The starting design is a 77-residue helical minibinder that lays its first and third helices against a tetratricopeptide repeat protein from Brachyspira. Every structure and every effect described here comes from computer prediction rather than measurement.

Target sequence: MYLNHYEVNKEENKESLTQAEKYLNEGLKLYPNNFELINNYGMLLYFKYKENKKTVDLNNSEIYLKKAIDDSRIKEDIGETYYYLHLVYNEYAKLDENINGYSKEECKNKSDKYLQNSKDLGYKHFMEK

Starting binder sequence: MSERERERERERERVEEFLRLALKYFSAEAQGKNKEQRRIYSKARRRAERLLNNDGVSVDELVKAASYLARLFILFN

This is the structural model for those sequences.
């Protein structure tokens, strides 16, 4: 029964982003300052928020995306990172409560600035057709 | 073999295991979204497998390959 339960749970562990989150958490324990892992984790938390609407995931997405920018080297592509910060601040601007210390208008302005930063770095988001 | 060489060998083994887990968890065959996504993932998978067989590849490159597989899973699902 124990092994059968494990095998059933393994197959049911295909829920949305759960497997990627577990994997990235393990990676970040080993390589806590790796740009690619940090950036991907920030992106994943944004998508988790879009599915569950838990604001803690939105806040943590912002934290990791900003850490990725602070830790990036000159050759790394942070245009995508700015694009996801733009998306995060769009979501902050929709909230009725001021959970990050900024007004709705301030969040919209920051979102617009992050989008411009992304464009200035030449990033073209392939998911927008 | 020096202790530092043993530590580098253990680190290499850990990152190789990490990449093998990505190959296991993020198989494009299990996802089956469309032909283009499966082709992109298959190319990334084969590259990761080649990197695993190359003793000269850095730990950083192996971590990048593992992260790239996870990124494709996030974006394609």

On the binder's first helix, Phe18, Leu21, Ala22 and Phe26 gather around the target's Tyr23, which Ala70 also meets from the third helix. The binder's Val15, Val59 and Val63 rest on target Tyr31, while its Ile74 and Leu75 cover a nonpolar patch that includes target Met43, Leu44 and Phe47. Binder Ser67 hydrogen-bonds to target Glu36 and Asn40, and binder Arg71 forms a salt bridge with target Glu80. Each round mutates the binder and compares the result with the baseline, the best design up to that point.

What does A70L do in the binder's third helix? It makes a far poorer predicted binder. Ala70 sits against target Tyr23, and with leucine there the calculation finds no reliable arrangement of the complex. A methyl group lets helices approach closely, so the longer side chain may be awkward to accommodate.

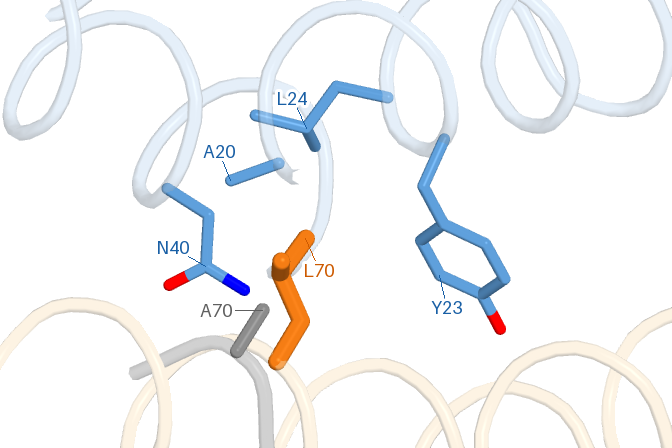
A70L is shown near target Ala20, Tyr23, Leu24 and Asn40, with the old side chain gray, the new one orange and the target's residues blue. Dashes in these pictures mark polar contacts in a single prediction; the text follows the consensus of the predictions, so the two can differ.

How do Y25R in the first helix and V63E in the third fare together? The pair is strongly disfavored by the calculation. Binder Tyr25 lies against target Gln19 and binder Val63 against target Tyr31, but the variant has no dependable binding mode. Placing charges at these packing sites could be costly, although the round cannot divide the blame.

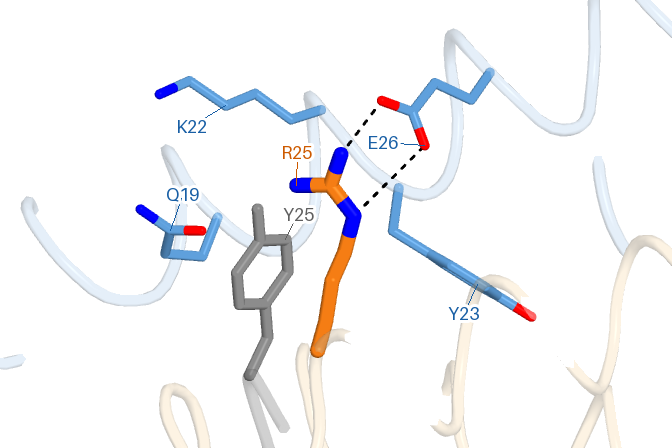
Y25R is shown with target Gln19, Lys22, Tyr23 and Glu26.

What follows from R71N in the third helix? The mutation is predicted to be harmful. Asparagine still touches target Asn40, but it is short and neutral, and the salt bridge to target Glu80 disappears. Binder Tyr25 also leaves target Gln19. The lost charge pair is the likeliest explanation.

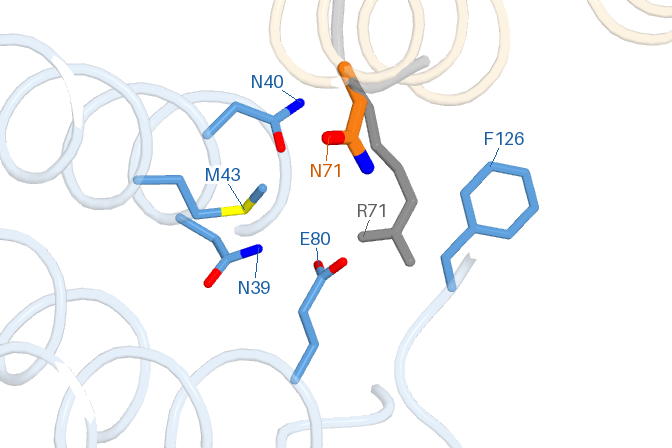
R71N is shown with target Asn39, Asn40, Met43, Glu80 and Phe126.

How does the first helix take F26I? This variant is a much poorer predicted binder. The phenylalanine ring covers target Ala20 and Tyr23, and with isoleucine no convincing complex emerges. Both side chains are nonpolar, which suggests that the ring's reach and flat shape matter.

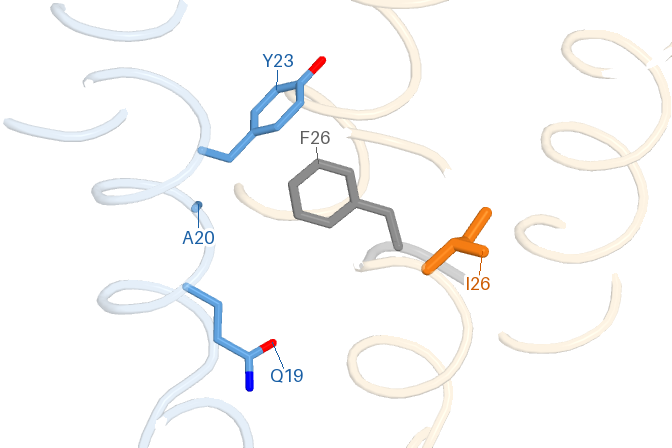
F26I is shown with target Gln19, Ala20 and Tyr23.

What comes of F18Y, also in the first helix? It is favored by the calculation and becomes the baseline. Phe18 lies against target Tyr23, Gly27 and Leu37 and makes a backbone hydrogen bond to Tyr23. Tyrosine keeps that bond, adds hydrogen bonding to the backbone of target Tyr23 and Gly27, and packs against target Glu26. Binder Glu11 also gains a hydrogen bond to target Tyr31. The benefit plausibly comes from adding a polar hydroxyl while preserving the ring.

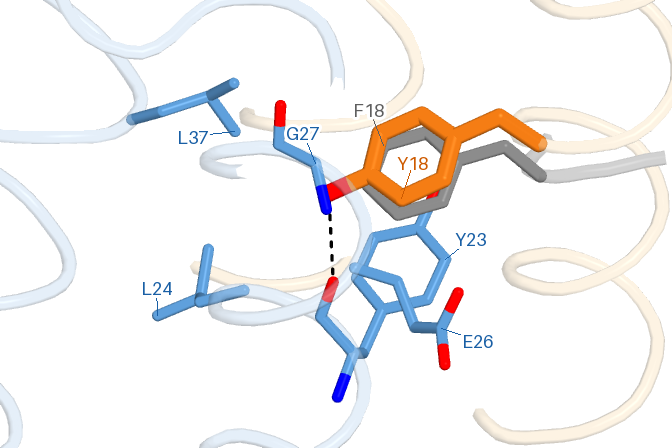
F18Y is shown with target Tyr23, Leu24, Glu26, Gly27 and Leu37.

With Tyr18 in place, what is the effect of A22S? It is predicted to be very harmful. Ala22, on the first helix, presses against target Tyr23, and the serine variant cannot be placed with confidence. Serine is only slightly larger, so its polarity or its weaker preference for helices may be responsible.

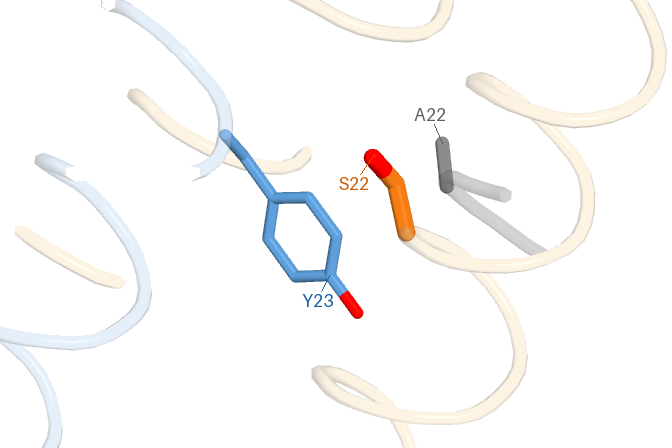
A22S is shown beside target Tyr23.

What about A22I at the same position? The calculation strongly disfavors it. Alanine's contact with target Tyr23 again gives way to an uncertain complex. Isoleucine is nonpolar but bulky and branched near the backbone. Together with the serine result, this suggests a site that needs a side chain both small and nonpolar.

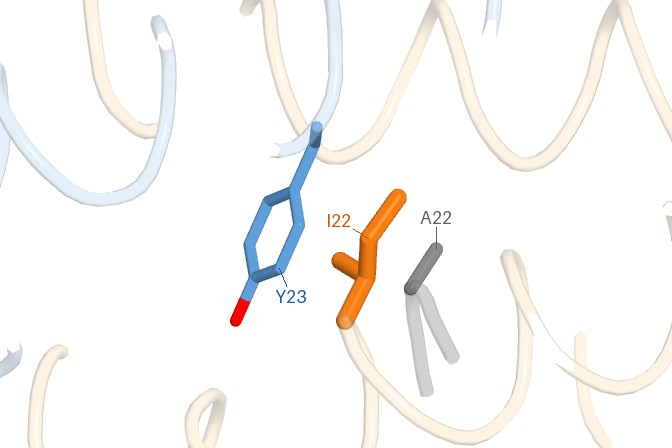
A22I is shown beside target Tyr23.

What happens when L21P accompanies A22I? The double mutant is a far poorer predicted binder. Both first-helix residues touch target Tyr23 in the baseline, and the variant has no trustworthy placement. Since A22I does comparable damage alone, this round says little about the proline.

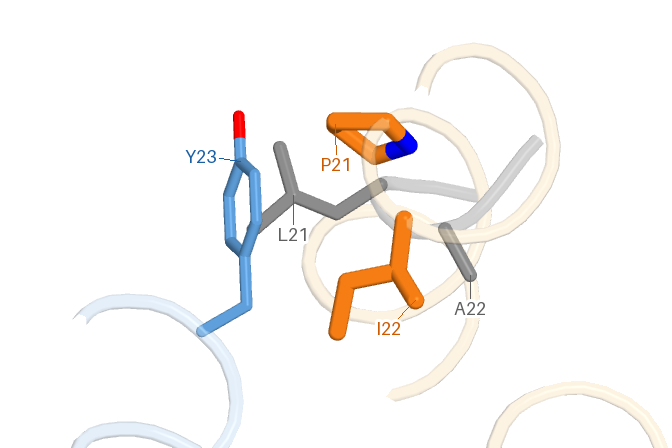
L21P and A22I are shown with target Tyr23.

How do R71L and L75I work out in the third helix? Together they are predicted to be very harmful. Binder Arg71 pairs with target Glu80, and binder Leu75 rests on target Met43 and Phe47. No reliable complex is found after the change. Leucine cannot form a salt bridge, which echoes R71N, but isoleucine's different branching could also contribute.

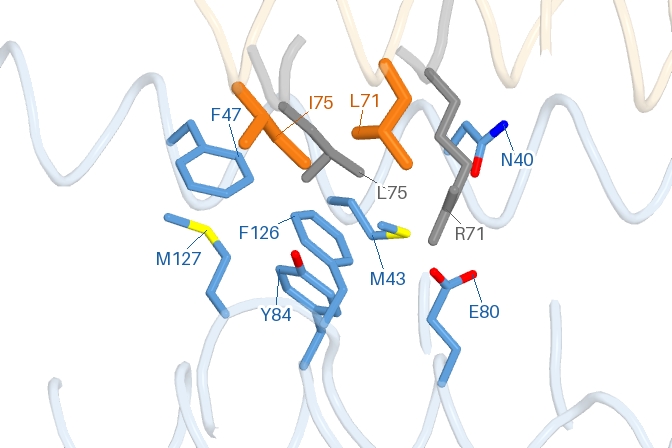
R71L and L75I are shown with target Asn40, Met43, Phe47, Glu80, Tyr84, Phe126 and Met127.

What does L21P do by itself? It is heavily disfavored by the calculation. Leucine touches target Tyr23, whereas the proline variant settles into no clear binding mode. Proline lacks the backbone hydrogen that a helix uses for bonding, so it probably distorts the first helix as well as removing a contact.

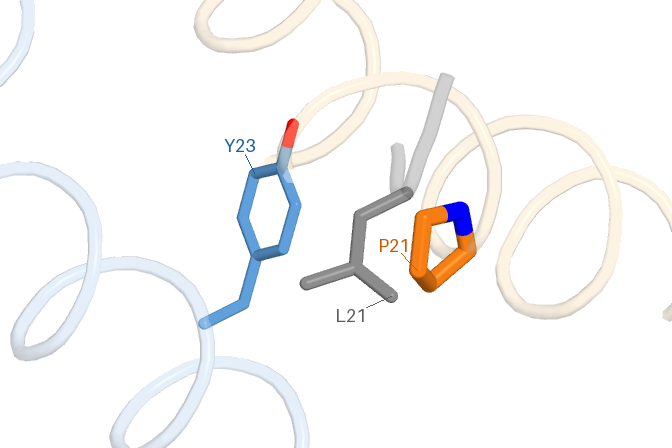
L21P is shown beside target Tyr23.

And what of Q31P, in a loop of the binder? The result is a poorer predicted binder. Neither glutamine nor proline makes lasting contact with the target here. Elsewhere, binder Tyr18 gains target Leu30 and binder Val63 loses target Leu37. A stiffer loop might nudge the helices, but the contacts offer no direct explanation.

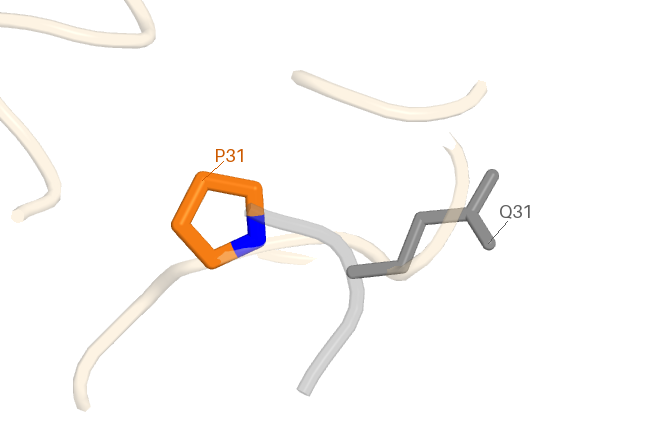
Q31P is shown with the old binder laid onto the new pose, and no target residue is close enough to be drawn.

What does A66K bring to the third helix? It is predicted to do substantial harm. Ala66 only grazes target Tyr23, yet the lysine variant yields no credible complex. A light contact need not mean spare room, and a long, charged side chain may fit badly beside that ring.

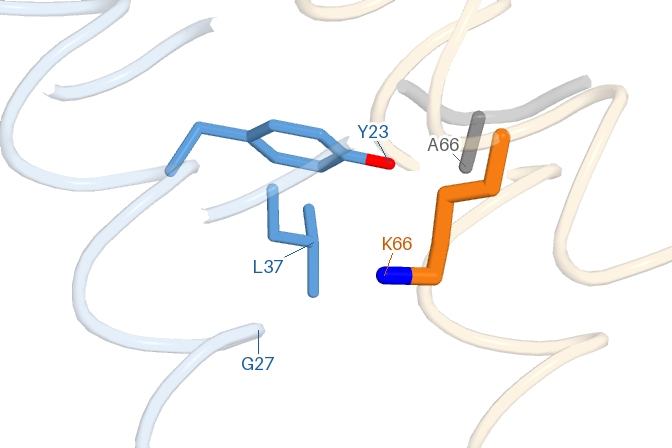
A66K is shown with target Tyr23, Gly27 and Leu37, with the variant laid onto the earlier design's pose.

Further along that helix, how does F73T fare? It gives a much poorer predicted binder. In this baseline Phe73 rests on target Ser16. Threonine keeps that contact, adds target Ala20 and hydrogen-bonds to target Tyr23, while binder Arg14 and Tyr18 reach target Leu30 and binder Glu29 bonds to target Ser16. However, binder Tyr18 loses its backbone hydrogen bond to target Tyr23 and its bond to target Gly27, and binder Phe26 comes off Tyr23. The large ring may support neighboring contacts that are worth more than the new ones.

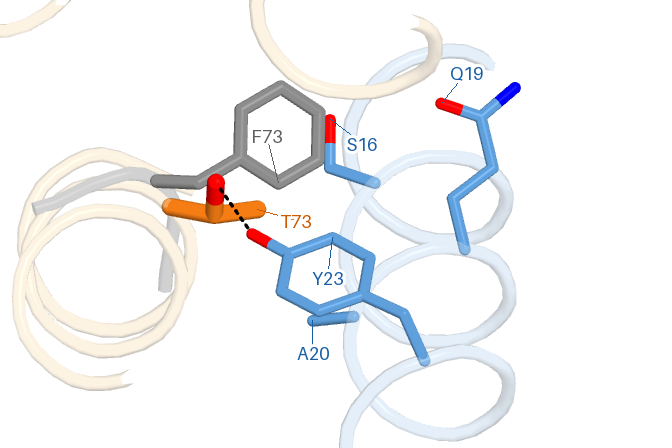
F73T is shown with target Ser16, Gln19, Ala20 and Tyr23.

What results from combining A22I with F73A? The calculation disfavors the pair by a wide margin. The baseline contacts, binder Ala22 with target Tyr23 and binder Phe73 with target Ser16, are replaced by no dependable structure. A22I is sufficient for such a result, so the cost of F73A remains unknown.

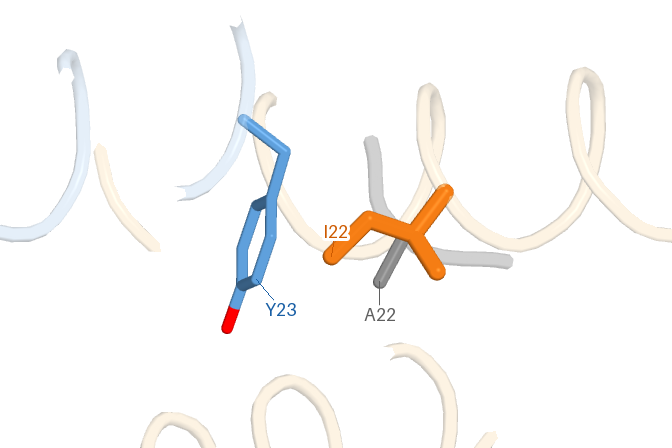
A22I is shown beside target Tyr23.

How about L19I in the first helix with F73I in the third? This combination is a far poorer predicted binder. Position 19 skims target Tyr23 both before and after, while position 73 moves from target Ser16 to Ala20. The binder shifts: its Ile74 gains target Leu24 and Asn40 and its Arg14 gains target Leu30, but its Val63 leaves target Leu37, and its Lys64 contact and Ser67 hydrogen bond with target Glu36 are lost. This fits a supporting role for the Phe73 ring, though L19I may share responsibility.

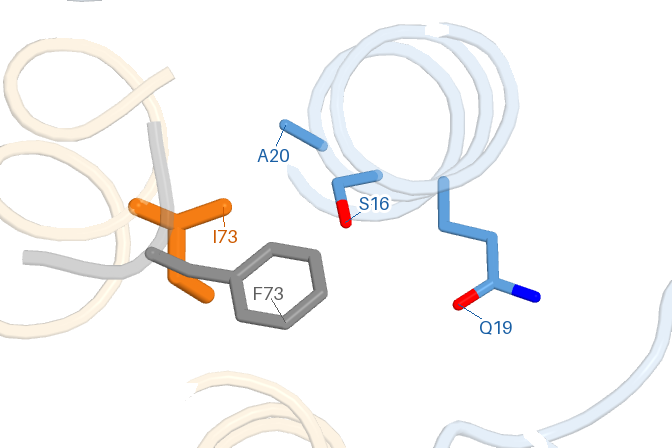
F73I is shown with target Ser16, Gln19 and Ala20.

What is the effect of E11N in the first helix? The predicted harm is large. Glu11 both hydrogen-bonds to target Tyr31 and packs against it, and the shorter, uncharged asparagine keeps only the hydrogen bond. Asparagine is also less suited to helices, but the small change in contacts does not account for so large a drop.

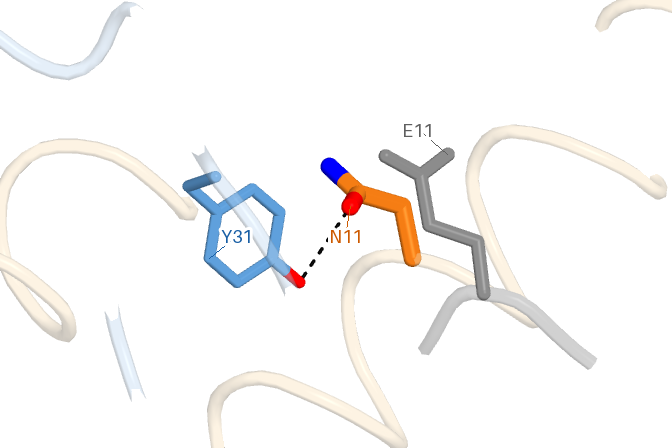
E11N is shown beside target Tyr31.

What do R14Q in the first helix and R71K in the third do together? They make a better predicted binder, which becomes the baseline. Where Arg14 only brushes target Leu30, glutamine packs against it. Lys71 retains the contact with target Asn40 and the salt bridge to target Glu80, and adds target Met43. Binder Val63, Ser67 and Ala70 gain target Asn34, Leu37 and Leu24, respectively, although the hydrogen bonds from binder Glu11 to target Tyr31 and from binder Tyr18 to target Gly27 are lost. Closer packing with the charge pair intact may explain the gain, but neither mutation can be credited alone.

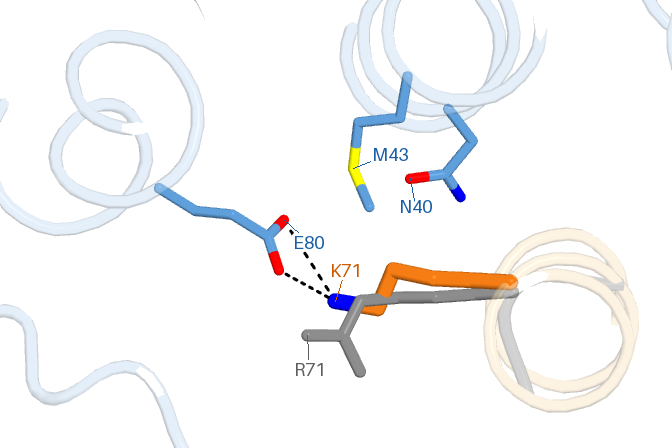
R71K is shown with target Asn40, Met43 and Glu80.

How does A70L behave now that Gln14 and Lys71 are present? It is disfavored by the calculation, though less severely than before. Leucine keeps alanine's contacts with target Tyr23 and Leu24 and adds target Ala20. Binder Phe73 also reaches Ala20, and binder Glu11 regains its bond to target Tyr31. In exchange, binder Gln14 leaves target Leu30, and binder Val63 leaves target Asn34 and Leu37. The extra bulk seems to fit locally at the expense of packing elsewhere.

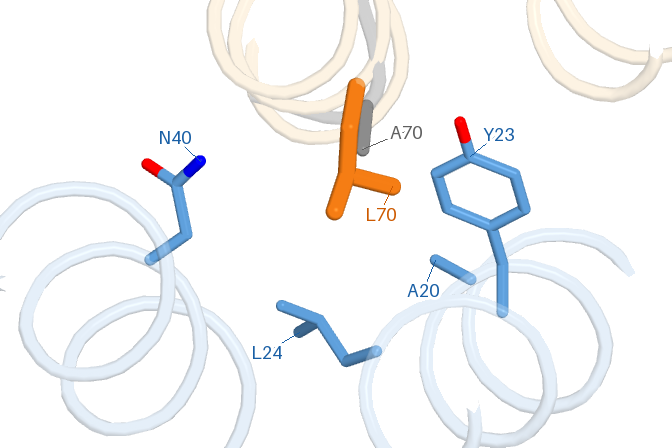
A70L is shown with target Ala20, Tyr23, Leu24 and Asn40.

What does Y25D do in the first helix? It is predicted to be very harmful. Tyr25 has only a glancing contact with target Gln19, while aspartate packs against target Tyr23 and hydrogen-bonds to it. Binder Glu11 and Phe73 gain contacts too, with target Tyr31 and Ala20. But binder Tyr18 loses its backbone hydrogen bond to target Tyr23 and its contact with target Leu37, and binder Phe26 slips off Tyr23. As with F73T, a new bond to this tyrosine appears to unsettle the rings around it.

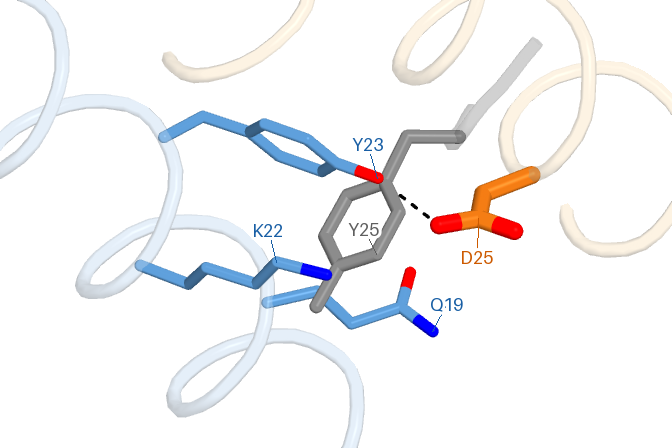
Y25D is shown with target Gln19, Lys22 and Tyr23.

The best design overall carries R14Q, F18Y and R71K. It is a far better predicted binder than the starting design, and its interface is modelled with confidence.

Final binder sequence: MSEREREREREREQVEEYLRLALKYFSAEAQGKNKEQRRIYSKARRRAERLLNNDGVSVDELVKAASYLAKLFILFN

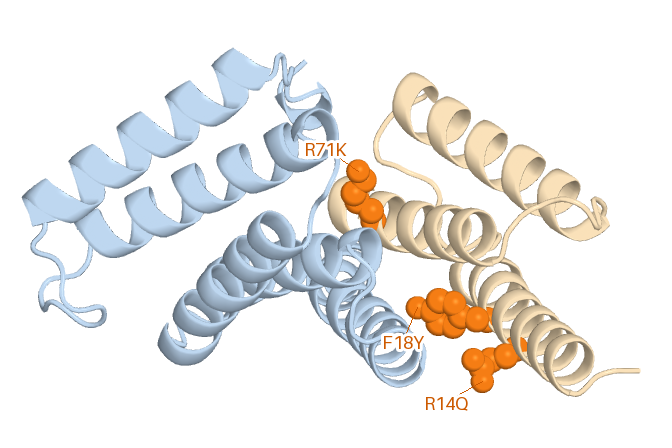
The whole final complex is shown with the target pale blue, the binder pale orange and the side chains that differ from the start as orange spheres.

The predictions favor a binder that fits closely around the target's Tyr23. On the binder, that means tyrosine at position 18 for packing and hydrogen bonding, phenylalanine at 26, and small alanines at 22, 66 and 70. Phe73 and Tyr25 are best retained, even though their direct contacts look modest. Position 71 favors a long, positive side chain that reaches target Glu80, with lysine accompanied by Gln14 against target Leu30 in the best design.

The rest of the modelled interface is less thoroughly tested. Binder Val15 and Val63 cover target Tyr31, binder Ser67 bonds to target Glu36 and Asn40, and binder Ile74 and Leu75 fill the nonpolar patch around target Phe47. The calculations argue against bulk or polarity at the binder's close-fitting alanines, proline at 21 or 31, asparagine in place of Glu11, and new hydrogen bonds to target Tyr23 that come at the cost of the aromatic packing around it.